Researcher: How does a nanobody grip a mostly helical site where methionines and leucines lie among arginines and acidic side chains? The target is a DUF86 domain-containing protein.

Target sequence: MTDRISVDHLEDILDAAEKAQGFVEGTTYETFVDDDKTVFAIIRALEIIGEATKRLPETLRNEYAQVSWSSMAGMRDRLIHDYGDVDRRIVWRTVQDELPEVRRQLRTIMDEIEE

Starting binder: EVQLVESGGGLVQAGGSLRLSCAASGSISSVIAVGWYRQAPGKQRVVVASINFNGKTTYSNSVKGRFTISRDNAKNTVYLQMNSLKPEDTAVYYCWLHRVLLGKYWGQGTQVTVSS

Co-folded model of the target and the binder:
């Protein structure tokens, strides 16, 4: 039986990932790095991904162990380097290089649940 | 998916040197850190050296001063220069990388054997 709470949290992750990518659509790193509003919005979107991942049932995470759930849940610490500063280059590259694959992985899970 | 291929291992006498290479098959631009760990027979794996996103290097106490980690961004390659090798350096050496959301990734390893 499909767990509706699991679907809700997966949708929260997908929505936050889509929003983060949308916020930088059509922009350059040079524009992004100085745009505090966009940077803060993306950091919040990434935090939502981490929070929603923590709320997923352990049974779901074990069933789809190929997804790096612990990395998604703990990602905030990896954005913050020595003395608490967020590295905007890492934020930018996470959105550009990792979020598309995260979305593909989770859409595959959603499709299997919806079957 | 990024693949990691280690090379440069082998047999060397104590006091000798080896240079390990780790070639990544794809972009490593989202990597927060790359490095090396090693695992001796019957032992737990231990981190040897790493380079973070900002170029800061970190070494374990047992190799500090003897090993040097470096990277060549144009070749997507990480190196470990190992000097003044000791028999206790004998292990399988693994390259690793760490991504923010997609997690950690390891290579297949390369054997280093240091004879007395």
């Amino acid at each position: 039986m499909t767990d509706r709470i699991s679907v809700d949290h997966l949708e929260d992750i997908l929505d936050a990932a889509e929003k983060a990518q949308g916020f930088v659509e059509g922009t350059t790193y040079e524009t992004f790095v100085d745009d505090d509003k966009t940077v803060f919005a993306i950091i919040r979107a990434l935090e939502i991904i981490g929070e929603a991942t923590k709320r997923l049932p352990e049974t779901l995470r074990n069933e789809y162990a190929q997804v790096s759930w612990s990395s998604m849940a703990g990602m905030r610490d990896r954005l913050i380097h020595d003395y608490g500063d967020v590295d905007r280059r890492i934020v930018w590259r996470t959105v550009q290089d990792e979020l598309p694959e995260v979305r593909r992985q989770l859409r595959t899970i959603m499709d299997e649940i919806e079957e | 998916e990024v693949q990691l291929v280690e090379s440069g291992g082998g047999l060397v006498q104590a006091g000798g040197s080896l240079r390990l290479s780790c070639a990544a098959s794809g972009s490593i631009s989202s990597v927060i850190a790359v490095g090396w760990y090693r695992q001796a027979p019957g032992k737990q794996r231990v981190v040897v050296a790493s380079i973070n996103f900002n170029g800061k290097t970190t070494y374990s106490n047992s190799v500090k001063g003897r090993f040097t980690i470096s990277r060549d961004n144009a070749k997507n390659t990480v190196y470990l220069q190992m000097n003044s090798l000791k028999p206790e350096d004998t292990a399988v050496y693994y390259c690793w990388l760490h991504r923010v959301l997609l997690g950690k990734y390891w290579g297949q390893g390369t054997q280093v054997t240091v004879s007395s």

Modeller: All structures and binding changes here are computed predictions, not measurements. Numbering is sequential along each chain and follows no antibody scheme.

Researcher: The binder's CDR3 Leu101 touches target Met72, Met75, Thr94, Glu98, Leu99 and Val102. Is the predicted effect of L101V on affinity positive, negative or null?

Modeller: Negative. Valine loses target Met72, Thr94 and Leu99, probably because it is too short, and some CDR2 contacts disappear too.

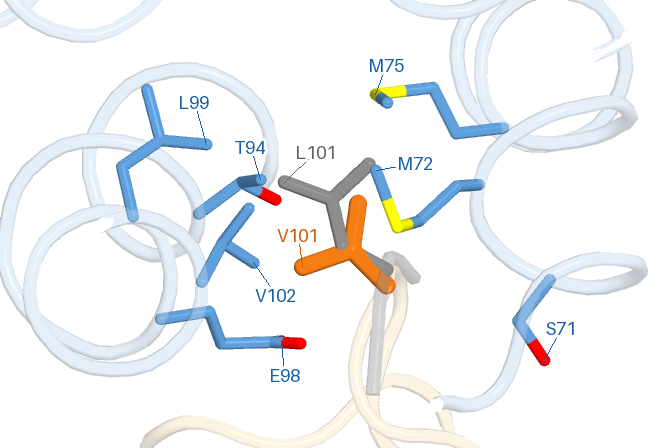
L101V, old side chain gray and new orange, with target Met72, Met75 and Leu99 in blue. Throughout, dashed lines are the polar contacts of just the one model drawn; the text follows the consensus of the predictions, so the two can differ.

Researcher: Binder Phe53, in CDR2, rests against target Asp87, Arg89, Ile90 and Arg93. Imagine a mutant differing only by F53L. How would it compare?

Modeller: Predicted affinity is comparable. Leucine keeps only target Ile90, suggesting that the ring's other contacts add little.

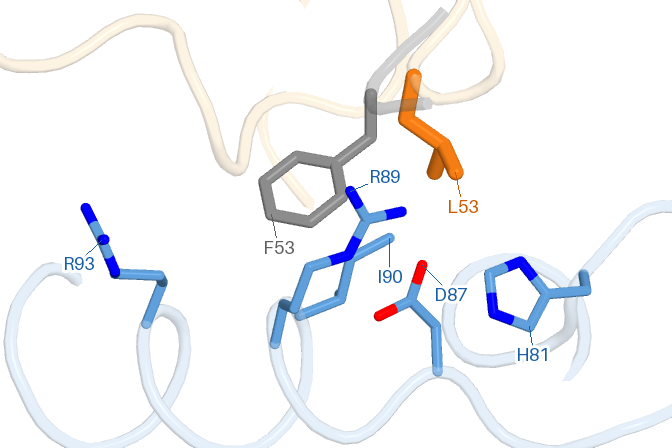
F53L beside target Asp87, Arg89, Ile90 and Arg93.

Researcher: L101N/L102V/G103T changes binder Leu101, Leu102, which lies against target Glu98 and Glu101, and Gly103, which grazes target Ser68 and Ser71. Should I expect a boost?

Modeller: No, expect a large decline. No reliable pose emerges. Losing nonpolar packing is a plausible cause, but the mutations cannot be separated.

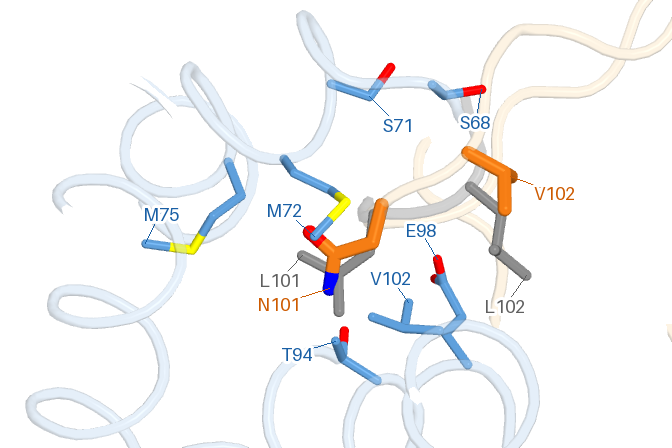
L101N/L102V overlaid on the earlier pose, near target Met75, Glu98 and Val102.

Researcher: The binder's CDR1 Ser30 contacts target Arg93 and Asp97. Is the effect of S30G positive, negative or null?

Modeller: Null, as predicted binding goes. Glycine only brushes target Arg93, so the serine side chain seems dispensable.

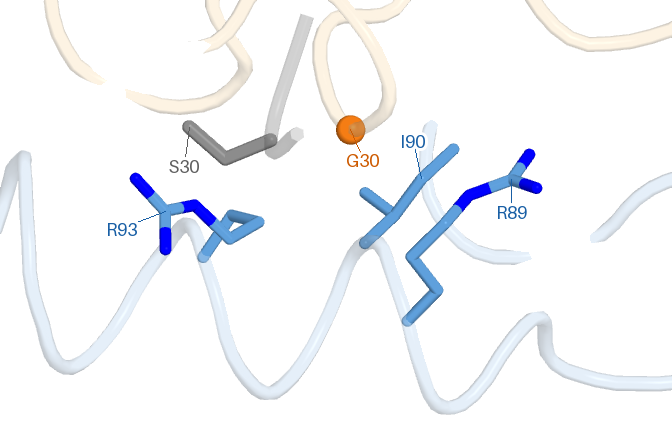
S30G, with the old binder overlaid on the new pose, near target Arg89, Ile90 and Arg93.

Researcher: Binder Ser29 hydrogen-bonds through its backbone to target Arg93, while Val100 in CDR3 nestles against target Met75, Arg78, Leu79 and Thr94. How would S29N/S30H/V100K compare?

Modeller: Much lower predicted affinity, with no dependable pose. Lysine may be unwelcome among nonpolar groups and an arginine, although the CDR1 mutations could contribute.

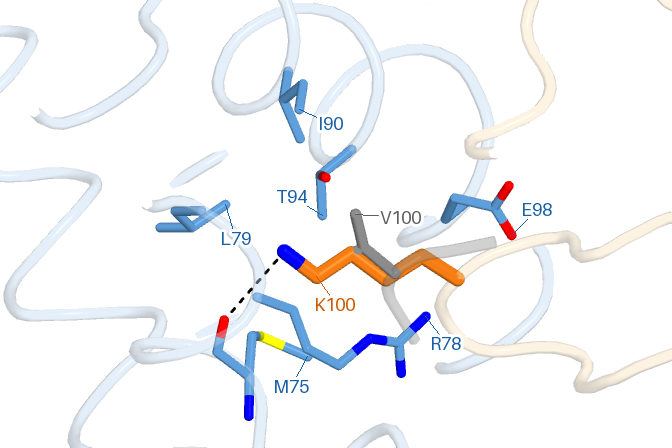
V100K among target Met75, Arg78, Leu79 and Thr94.

Researcher: Binder Gly103 hardly reaches target Ser68 and Ser71. Should I expect G103L to boost binding?

Modeller: No, expect a steep decline. The binder's placement becomes uncertain. Perhaps leucine has no room, or the loop needs a backbone shape that glycine adopts more easily.

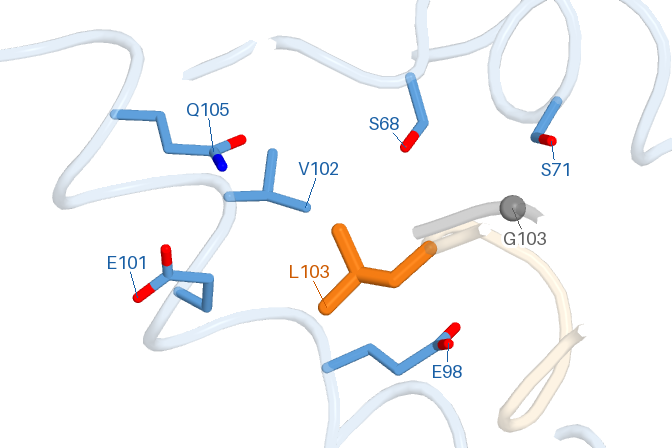
G103L near target Ser68, Ser71 and Val102.

Researcher: F53H/R99K/K104P replaces the binder's ring beside target Asp87 and Ile90, plus two CDR3 residues: Arg99, against target Glu98, and Lys104, which has no stable contact. Positive, negative or null?

Modeller: Positive in the prediction, so this mutant replaces the starting design as the current lead. Binder His53 hydrogen-bonds to target Asp87, Lys99 still touches target Glu98, and Pro104 skims target Ser71.

Hydrogen bonds also rearrange. Binder His98 switches from target Arg78 to Ser71, and the binder's Val100 and Gly103 gain backbone bonds to target Arg78 and Ser68, respectively, while its Asn54 and Leu102 each lose a bond. Proline may help shape the loop, but no mutation earns the credit alone.

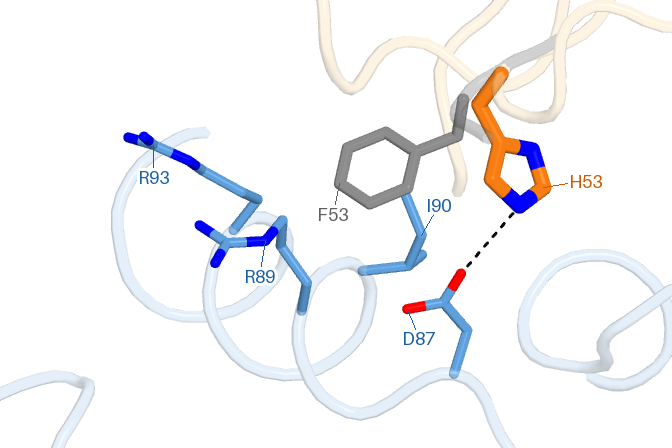
F53H beside target Asp87, Arg89 and Ile90.

Researcher: Binder His98, in CDR3, now bonds to target Ser71 and leans on Arg78. Imagine the current lead with only H98Q added. How does it compare?

Modeller: Higher predicted affinity, and H98Q is carried forward. Glutamine keeps both interactions, while binder Ile32 loses contact with target Ile90. The contacts do not explain the gain.

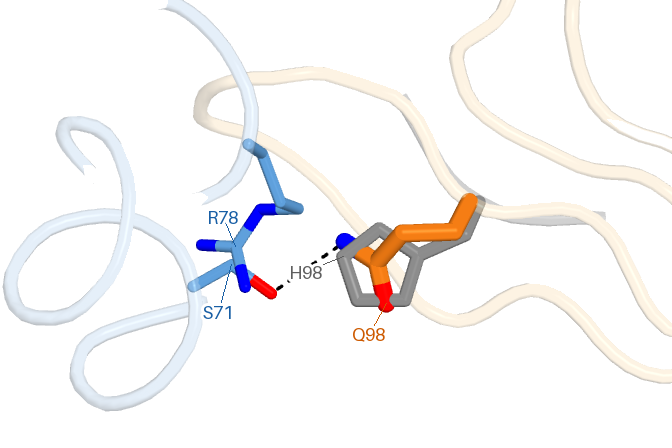
H98Q with target Ser71 and Arg78.

Researcher: Binder Leu101 still touches the target's methionines and Glu98. Should I expect L101K to strengthen binding?

Modeller: No, expect a large drop, with no trustworthy pose. Burying a charge probably costs more than the nearby glutamate can repay.

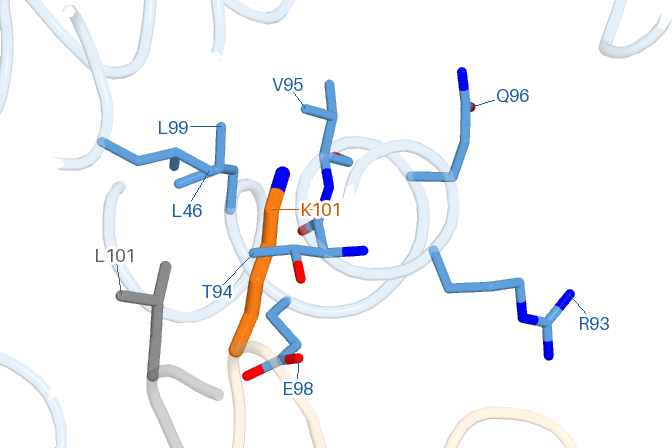
L101K overlaid on the earlier pose, near target Thr94, Glu98 and Leu99.

Researcher: Binder Pro104 only skims target Ser71. Is the predicted effect of P104D positive, negative or null?

Modeller: Negative. Aspartate forms a salt bridge with target Arg78, but binder Gln98 and Gly103 lose hydrogen bonds to target Ser71 and Ser68, respectively. Proline's influence on loop shape may outweigh the new charge pair.

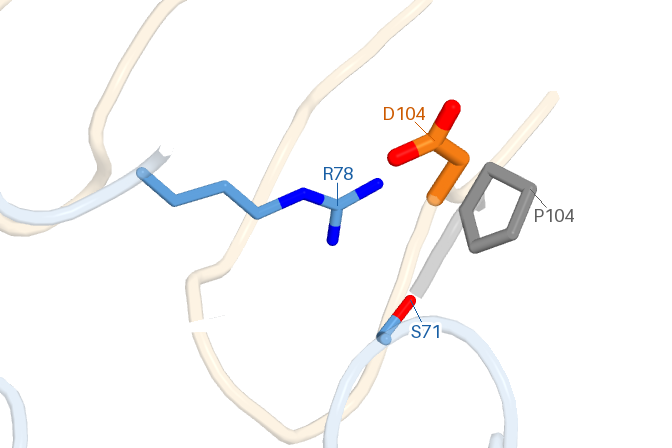
P104D with target Ser71 and Arg78.

Researcher: In the current lead, His53 touches target Asp87 and Ile90, Gln98 meets target Ser71 and Arg78, and Pro104 lies near that serine. How would H53Q/Q98E/P104K compare?

Modeller: Lower predicted affinity. Binder Gln53 makes a backbone hydrogen bond to target Arg89, binder Glu98 forms a salt bridge with target Arg78, and binder Lys104 finds no steady partner. The binder's Gly103 loses its bonds to both target serines. This again suggests a disturbed loop, though no single cause is isolated.

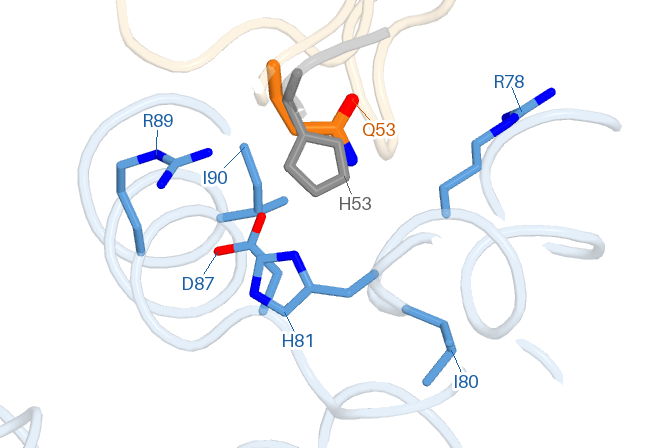
H53Q near target Asp87, Arg89 and Ile90.

Researcher: Binder Lys99 lies against target Glu98. Should I expect a boost from K99H?

Modeller: No, expect a decline. Histidine keeps that contact, so packing offers no explanation. Being mostly neutral, it may complement glutamate less well than lysine or arginine does.

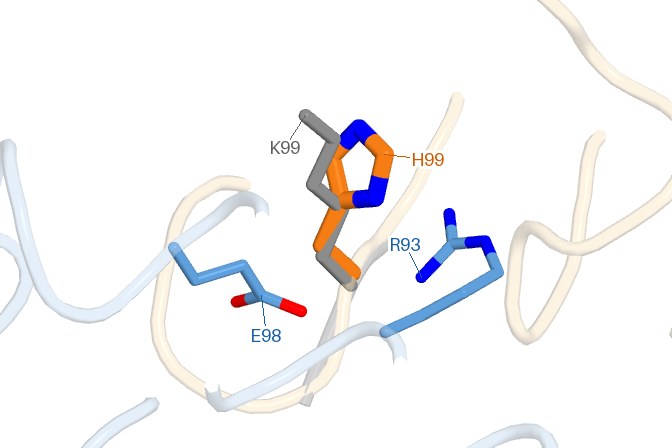
K99H near target Arg93 and Glu98.

Researcher: Binder Ser29 now grazes target Arg89, Leu101 occupies its nonpolar patch, and Leu102 touches target Glu98, Glu101 and Val102. Is S29R/L101P/L102F positive, negative or null?

Modeller: Strongly negative for predicted binding, leaving the pose unresolved. Proline lacks leucine's reach and backbone NH, which could disrupt both packing and the backbone bond to target Glu98. The other mutations may share the blame.

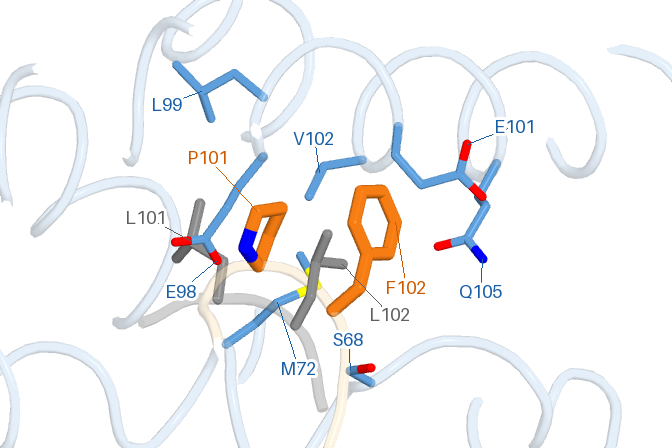
L101P/L102F overlaid on the earlier pose, near target Met72, Glu98 and Val102.

Researcher: Imagine only L101R, replacing the binder leucine that contacts target Met75, Leu99 and Val102. How would affinity compare?

Modeller: It is predicted to be far lower, and no convincing pose forms. Like lysine, arginine probably brings charge into surroundings that favor hydrocarbon.

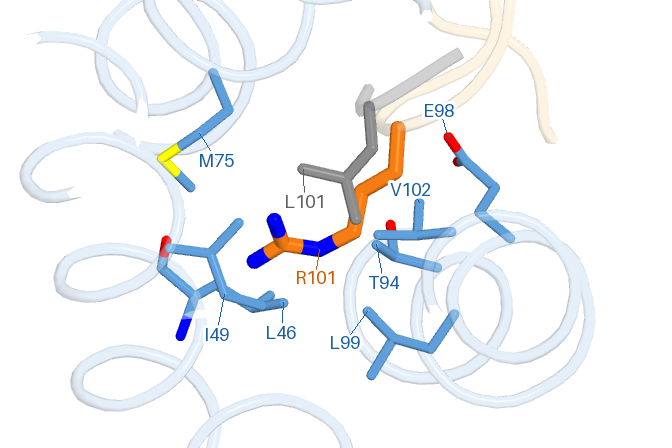
L101R overlaid on the earlier pose, near target Leu46, Met75 and Leu99.

Researcher: S27N/S30G/L101S changes that same leucine and two binder CDR1 serines, Ser30 touching target Arg93 and Ser27 just reaching it. Should I expect better binding?

Modeller: No, expect a sharp decline, again without a reliable pose. S30G alone changes little in the starting design, so the small, polar serine at binder position 101 is the likeliest culprit, though it is not isolated.

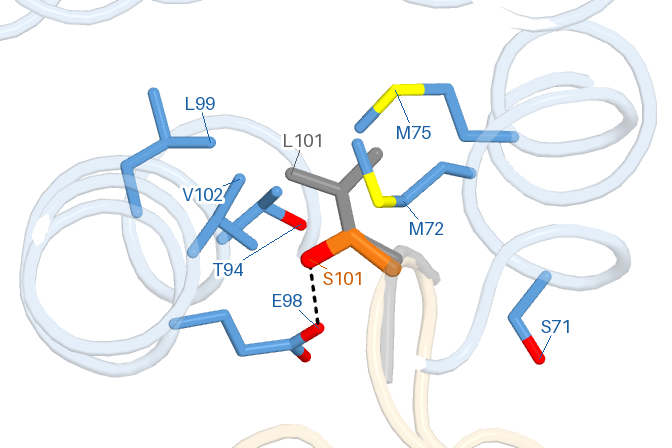
L101S among target Met72, Met75, Leu99 and Val102.

Researcher: Binder Ser29 has only glancing contact with target Arg89. Is the predicted effect of S29E positive, negative or null?

Modeller: Null, so the current lead stands. Glutamate finds no lasting partner and probably remains in solvent.

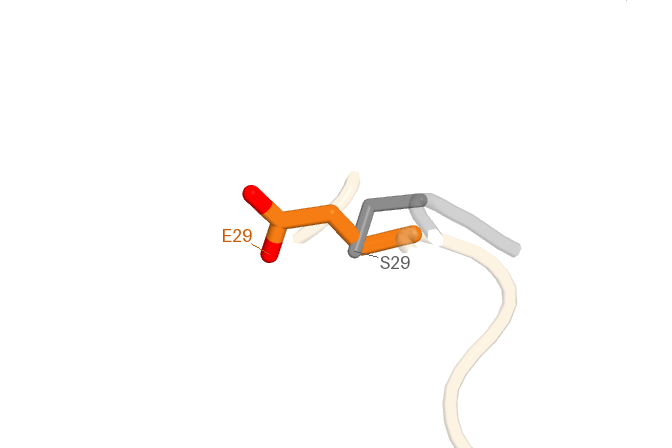
S29E, with no target residue close enough to draw.

Researcher: Which design is best overall?

Modeller: The F53H/H98Q/R99K/K104P mutant. It is predicted to bind far better than the start, with moderate confidence in its interface.

Final sequence: EVQLVESGGGLVQAGGSLRLSCAASGSISSVIAVGWYRQAPGKQRVVVASINHNGKTTYSNSVKGRFTISRDNAKNTVYLQMNSLKPEDTAVYYCWLQKVLLGPYWGQGTQVTVSS

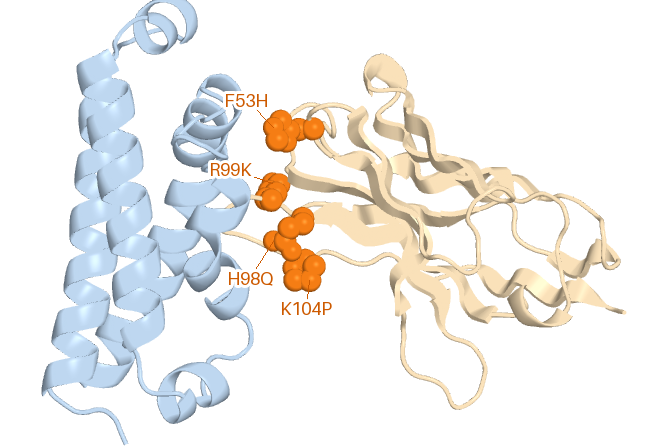
The final complex, target pale blue and binder pale orange, with side chains that differ from the start as orange spheres.

Researcher: What does this target want from a binder?

Modeller: The predictions favor a nonpolar CDR3 segment, Val100, Leu101 and Leu102, whose backbone hydrogen-bonds to target Glu98. The clearest preference is for binder Leu101, which reaches target Met72, Met75, Leu99 and Val102. Avoid shortening it or making it positively charged; mutants with polar residues or proline there also fare badly.

Around that core, they favor binder Gln98 beside target Ser71, a positive side chain at binder position 99, and Gly103 rather than bulky leucine. The binder's His53 and Pro104 belong to the best combination, while its Ser29 and Ser30 seem more tolerant of change. Avoid trading the loop's hydrogen bonds to target Ser68 and Ser71 for a salt bridge to target Arg78.